# Shaping an antibody against integration host factor subunit alpha

The target is integration host factor subunit alpha from Caulobacter sp., part of a bacterial DNA-bending protein. The site is a mostly helical surface with adjoining loops, and the binder is an antibody Fv.

Target sequence: MKGATLTRADLCEAVHEEVGLTRQDCAGLVERTLDLVAEALEKGETVKLSGFGVFQVRDKRARMGRNPKTGEPAEIEPRRVIGFRASQVMKARIDRALGG

Starting antibody: VH: EVQLVESGGGLVQPGGSLRLSCAASGFTYGLQFINWVRQAPGKGLEWVGEILLSPGSSTTHYAESVKGRFTISRDDSKNSLYLQMNSLKTEDTAVYYCARVRVPFSRRRTPDDLYDPWGQGTTVTVSS VL: DIVMTQTPLSLSVTPGQPASISCKSSQSLLSLFGNTLLNWVLQKPGQSPQRLIYEVSNRDSGVPDRFSGSGSGTDFTLKISRVEAEDVGVYYCMQDLDGLTFGQGTKLEIK

Predicted complex (target, then binder):
Amino acid sequence: MKGATLTRADLCEAVHEEVGLTRQDCAGLVERTLDLVAEALEKGETVKLSGFGVFQVRDKRARMGRNPKTGEPAEIEPRRVIGFRASQVMKARIDRALGG
Amino acid sequence: EVQLVESGGGLVQPGGSLRLSCAASGFTYGLQFINWVRQAPGKGLEWVGEILLSPGSSTTHYAESVKGRFTISRDDSKNSLYLQMNSLKTEDTAVYYCARVRVPFSRRRTPDDLYDPWGQGTTVTVSS
Amino acid sequence: DIVMTQTPLSLSVTPGQPASISCKSSQSLLSLFGNTLLNWVLQKPGQSPQRLIYEVSNRDSGVPDRFSGSGSGTDFTLKISRVEAEDVGVYYCMQDLDGLTFGQGTKLEIK
């Protein structure tokens, strides 16, 4: 459902309402924060937000897979993936809220 | 290139409704403010409302003179924004423009980030 | 709301002579990011508005260098060093820090 998904626009409005900065400035802060995270990952760096989680770029090694059309062995090219790992604080917080 | 094209203007009686369209193309990823601005005959520019766009969601705000009567919405499948105007009054007679306003984000700017176009306008006439 | 006040509201200029338009805002237009969000917009007869100057003093592409913007805080000025016939129209200052608000406009005419 649309109302169940938090978006950048929702974050901007929430910051505006709680802090009182203009909506333009709040939008700038949200965008700049995300851009900083992206810039760090573009350099291969890890982004650690203590109490929240860790973003990192991992290299997937070349490996043998299977051609989905023929079933024959095929080498899967090395690639980069972005991972997120929630902190234990964040996991506990979510478990408590959802009745875990 | 960012481009904005308004349509849907026309003649309508007081109390009537009309929906304007703003076809938007060339937008880059990220938060964007799109505004509706109007100009009554022989008068200056007046802000009507804004929509802050993000993937999958948007938030809207309106001038007091139109709050409760006008609604800004989006249709991503048609790359379009709409201004639904209800309970129209003769003082709503104007040329209506849509215009992009950039977010004040300055880390690195391209020419597209600095370009804030206006559409050509569409005329709304409210009279008996 | 941020109120924008323009003076003069009308200006009649001999071709080749300078013109100056003042704009005052009810509060600072300085953003959190250090730029000042004051713009100048020209509406030529029969045309839609078009931005000339952004962030106080930056000319948009294709705008002649006879147009210059200056100012700080709440006081801003648009200058045309030598007015030409194609410069006729209505000039608006506009802030985009908190919503959009416009000055009343300055109609520029040729004597």

HC and LC mark heavy- and light-chain residues, numbered sequentially along each chain; residues without a prefix belong to the target. All structures and binding effects here come from evaluating computer-modelled interfaces, not from measurement. Each candidate is built on, and compared with, the best design so far, called the incumbent.

## HC L31→F

HC L31→F, in CDR-H1, lowers predicted affinity. Leucine rests against R8, A27 and E31, and phenylalanine adds A9 and V30. However, HC S54 loses its hydrogen bond to the A9 backbone, so the ring may gain contact at a neighbor's expense. Leucine stays.

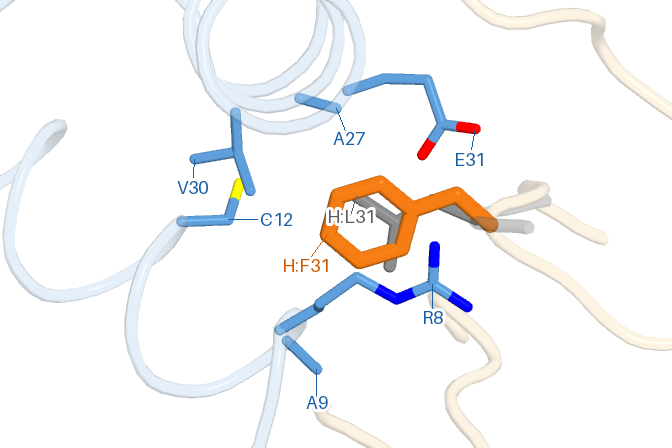
HC L31→F, with the old side chain gray, the new one orange, and target residues including R8, A27 and E31 blue. The close-ups each come from a single predicted structure, whose polar contacts are dashed; only those that persist from model to model count as bonds in the text.

## LC F33→G

LC F33→G, in CDR-L1, is predicted to destabilize the complex. Phenylalanine covers D25, G28 and L29, whereas glycine cannot be placed reliably. Removing the ring probably leaves this stretch of helix uncovered, and the replacement is dropped.

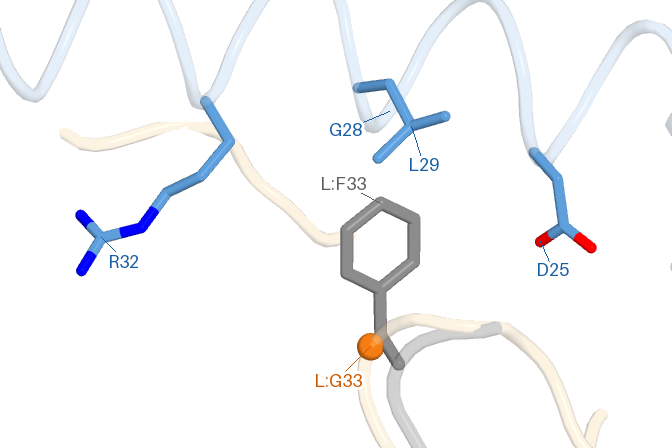
LC F33→G beside D25, G28, L29 and R32.

## HC L31→F, HC F105→Y and LC D96→S

With HC L31→F, HC F105→Y and LC D96→S, predicted binding is essentially unchanged. HC F31 keeps leucine's partners, and LC position 96 only grazes Q24 either way. In CDR-H3, tyrosine turns a glancing contact into hydrogen bonds with R32 and D35, but the set brings no net gain and is not kept.

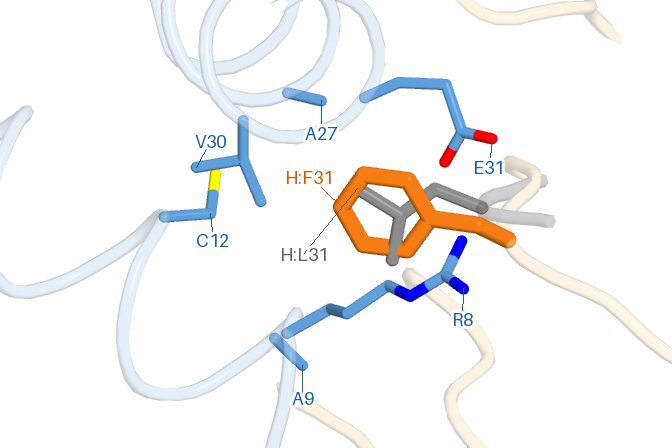
HC L31→F near R8, A27 and E31.

## HC R102→H, HC V103→L and LC D98→Y

The predicted effect of HC R102→H, HC V103→L and LC D98→Y is neutral. HC position 102 loses its backbone hydrogen bond to Q24, the longer HC L103 reaches E31 as well as A27, and LC position 98 still meets T22. Gains and losses may cancel; the incumbent stands.

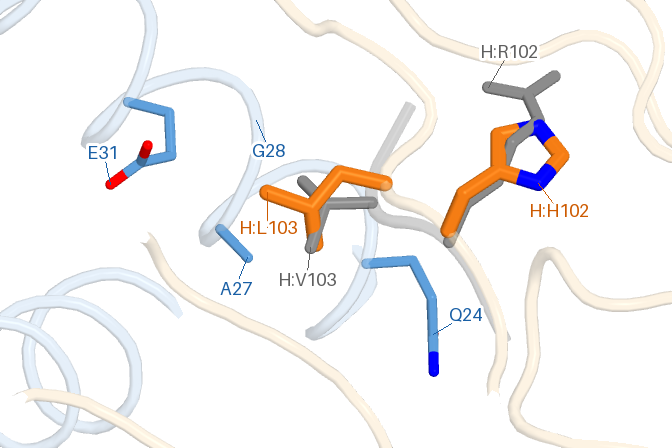
HC V103→L and HC R102→H near Q24, A27 and E31.

## HC T59→M

HC T59→M, in CDR-H2, leaves predicted affinity about level. Methionine extends threonine's A9 contact to E13, and HC Y29 gains a hydrogen bond to R8, but HC S54 loses its bond to A9. The starting design remains the incumbent.

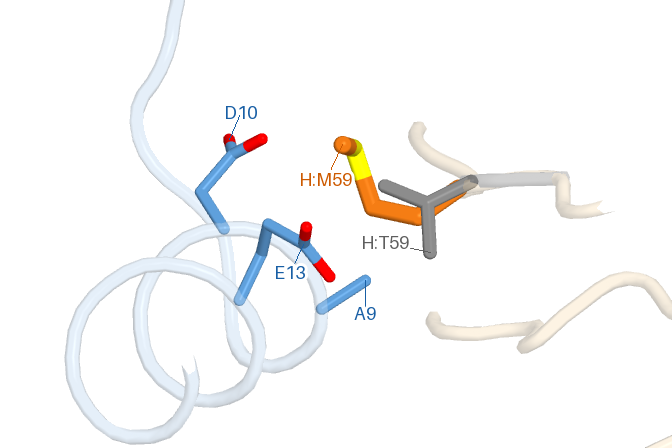
HC T59→M beside A9, D10 and E13.

## HC T59→F, HC P104→H and LC L97→H

Together, HC T59→F, HC P104→H and LC L97→H are predicted to boost binding. Phenylalanine spreads across A9, D10 and E13, where threonine meets only A9. HC H104 adds a backbone hydrogen bond to Q24, plausibly using the amide hydrogen that proline lacks. In CDR-L3, LC H97 keeps the backbone bond to T22 and also nestles against it. All three enter the incumbent, although this comparison cannot divide the credit.

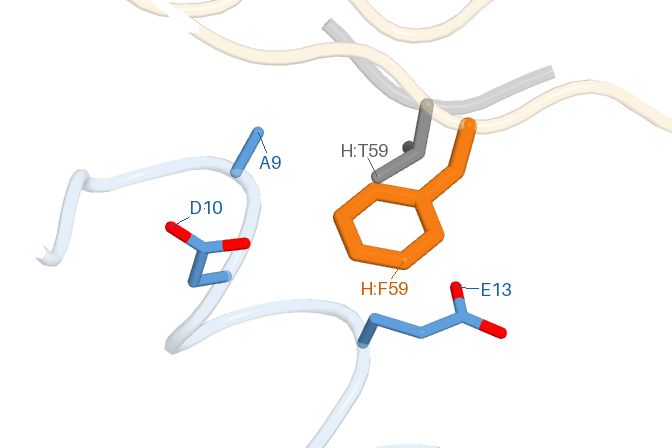
HC T59→F beside A9, D10 and E13.

## HC F33→T, HC S57→R and HC V103→R

Predicted binding holds steady with HC F33→T, HC S57→R and HC V103→R. Threonine gives up the ring's contacts with R23, Q24 and A27. HC R57 trades a hydrogen bond to T7 for a salt bridge with D10, while HC R103 leaves A27 and E31 to bond with Q24. New polar contacts may offset the lost packing. None of these replacements is kept.

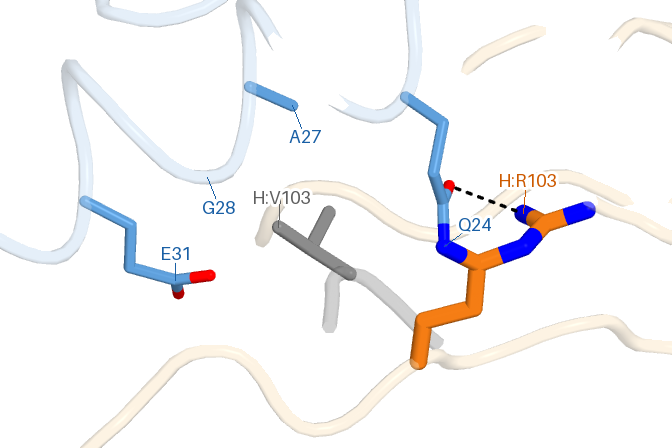
HC V103→R near Q24, A27 and E31.

## HC L31→F, HC H104→P and HC F105→Y

The candidate carrying HC L31→F, HC H104→P and HC F105→Y roughly matches the incumbent's predicted affinity. Phenylalanine adds contact with C12, and tyrosine again bonds to R32 and D35. Proline forfeits the backbone bond to Q24, perhaps cancelling those gains. The incumbent stays.

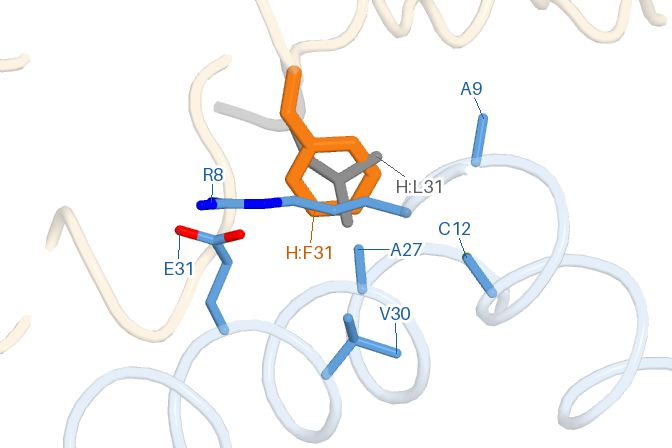
HC L31→F near R8, C12 and A27.

## LC H97→R

LC H97→R has no clear predicted effect and is not adopted. Arginine preserves both the backbone hydrogen bond and the close contact with T22, suggesting that either polar side chain can serve here.

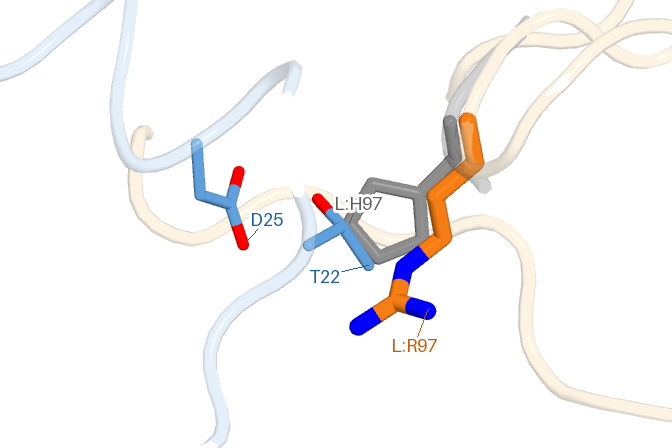
LC H97→R beside T22 and D25.

## HC L52→M, HC L53→V and HC R102→S

Predicted affinity is higher with HC L52→M, HC L53→V and HC R102→S. In CDR-H2, flexible methionine reaches E13 in addition to leucine's partner C12, while valine merely brushes A9. Serine retains the backbone bond to Q24, so that bond evidently does not require arginine. Elsewhere, HC L31 and HC S57 gain hydrogen bonds to E31 and D10, respectively. All three replacements carry forward, their individual contributions unresolved.

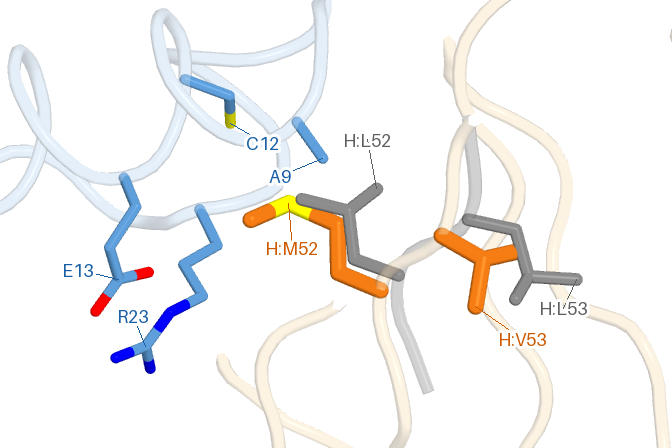
HC L52→M and HC L53→V near A9, C12, E13 and R23.

## HC L31→Y, HC E50→Q and HC H104→S

HC L31→Y, HC E50→Q and HC H104→S leave predicted binding about the same. Tyrosine bonds to the A27 backbone but loses A9, C12 and E31, and glutamine drops a faint contact with R23. Serine adds hydrogen bonding to Q24, while HC M52 loses C12 and E13. The incumbent is retained.

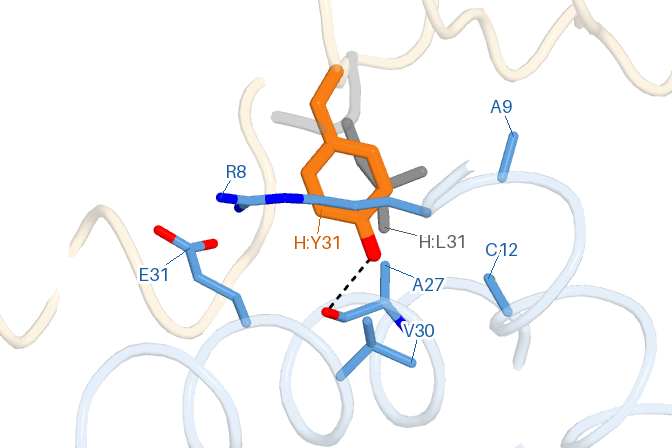
HC L31→Y near R8, A27 and E31.

## LC H97→L

LC H97→L is predicted to diminish binding. Leucine makes the same contacts with T22, so local contacts do not explain the result. Changes farther away may matter: HC L31 loses R8 and its bond to E31, and HC R109 approaches the like-charged R32. Histidine stays.

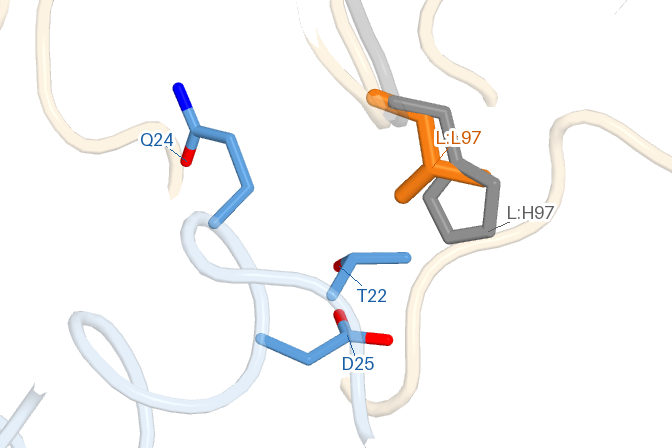
LC H97→L beside T22, Q24 and D25.

## HC L31→I

With HC L31→I, predicted binding is slightly improved. Isoleucine keeps R8, A27 and the backbone bond to E31, while shifting its packing from A9 and C12 to V30 and E31. Branching closer to the backbone may suit this helix face without adding bulk. This candidate becomes the incumbent.

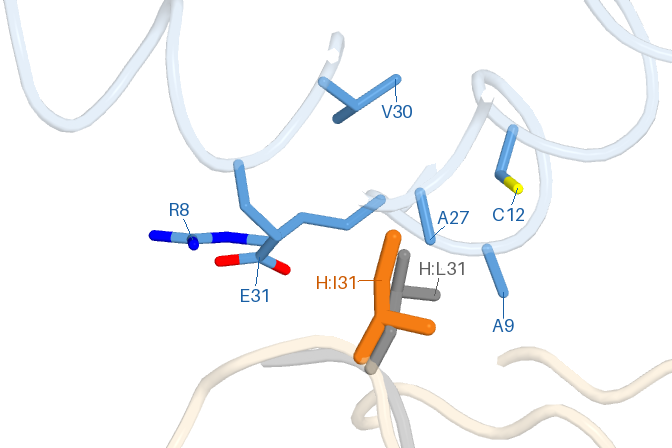
HC L31→I near R8, A27, V30 and E31.

## HC S54→E

The predicted effect of HC S54→E, in CDR-H2, is negative. Glutamate retains serine's hydrogen bonds to T7 and the backbones of R8 and A9, and adds a salt bridge with R8. Yet HC I31 loses V30 and E31, suggesting that the longer, charged side chain disturbs the neighboring loop. Serine stays.

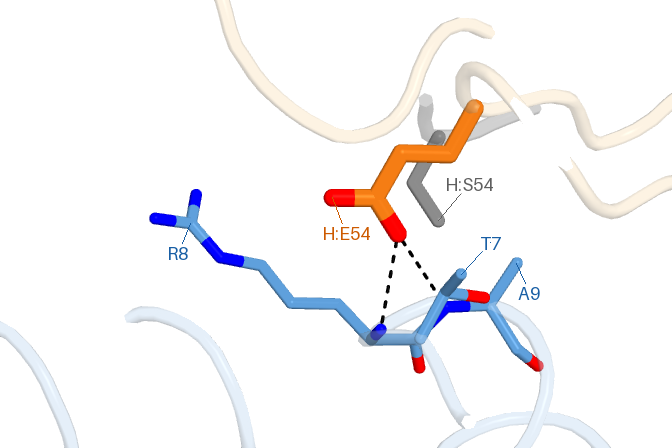
HC S54→E beside T7, R8 and A9.

## The resulting design

The best design combines HC L31→I, HC L52→M, HC L53→V, HC T59→F, HC R102→S, HC P104→H and LC L97→H. Its predicted binding is far better than that of the starting antibody, with moderate confidence in the modelled interface.

Final sequence: VH: EVQLVESGGGLVQPGGSLRLSCAASGFTYGIQFINWVRQAPGKGLEWVGEIMVSPGSSFTHYAESVKGRFTISRDDSKNSLYLQMNSLKTEDTAVYYCARVSVHFSRRRTPDDLYDPWGQGTTVTVSS VL: DIVMTQTPLSLSVTPGQPASISCKSSQSLLSLFGNTLLNWVLQKPGQSPQRLIYEVSNRDSGVPDRFSGSGSGTDFTLKISRVEAEDVGVYYCMQDHDGLTFGQGTKLEIK

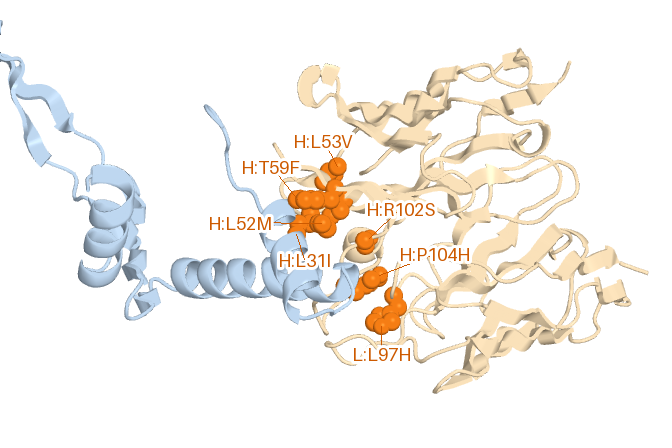
The whole complex, with the target pale blue, the antibody pale orange and the replaced side chains as orange spheres.

## What this target wants

The predictions favor a branched aliphatic residue at HC position 31, against R8, A27, V30 and E31, and a small polar one at HC position 54, bonding around T7 to A9. Methionine at HC position 52 and phenylalanine at HC position 59 cover the helix from A9 to E13, though each is supported only as part of a group.

HC positions 102 and 104 hold Q24 through their backbones and appear to tolerate varied side chains. Along the neighboring surface, the models favor keeping the ring of LC F33 over G28 and L29, and histidine, or possibly arginine, at LC position 97 beside T22.

They disfavor phenylalanine alone at HC position 31, glutamate at HC position 54, glycine at LC position 33 and leucine at LC position 97. An added contact, even a salt bridge, need not raise predicted affinity when neighboring residues lose theirs.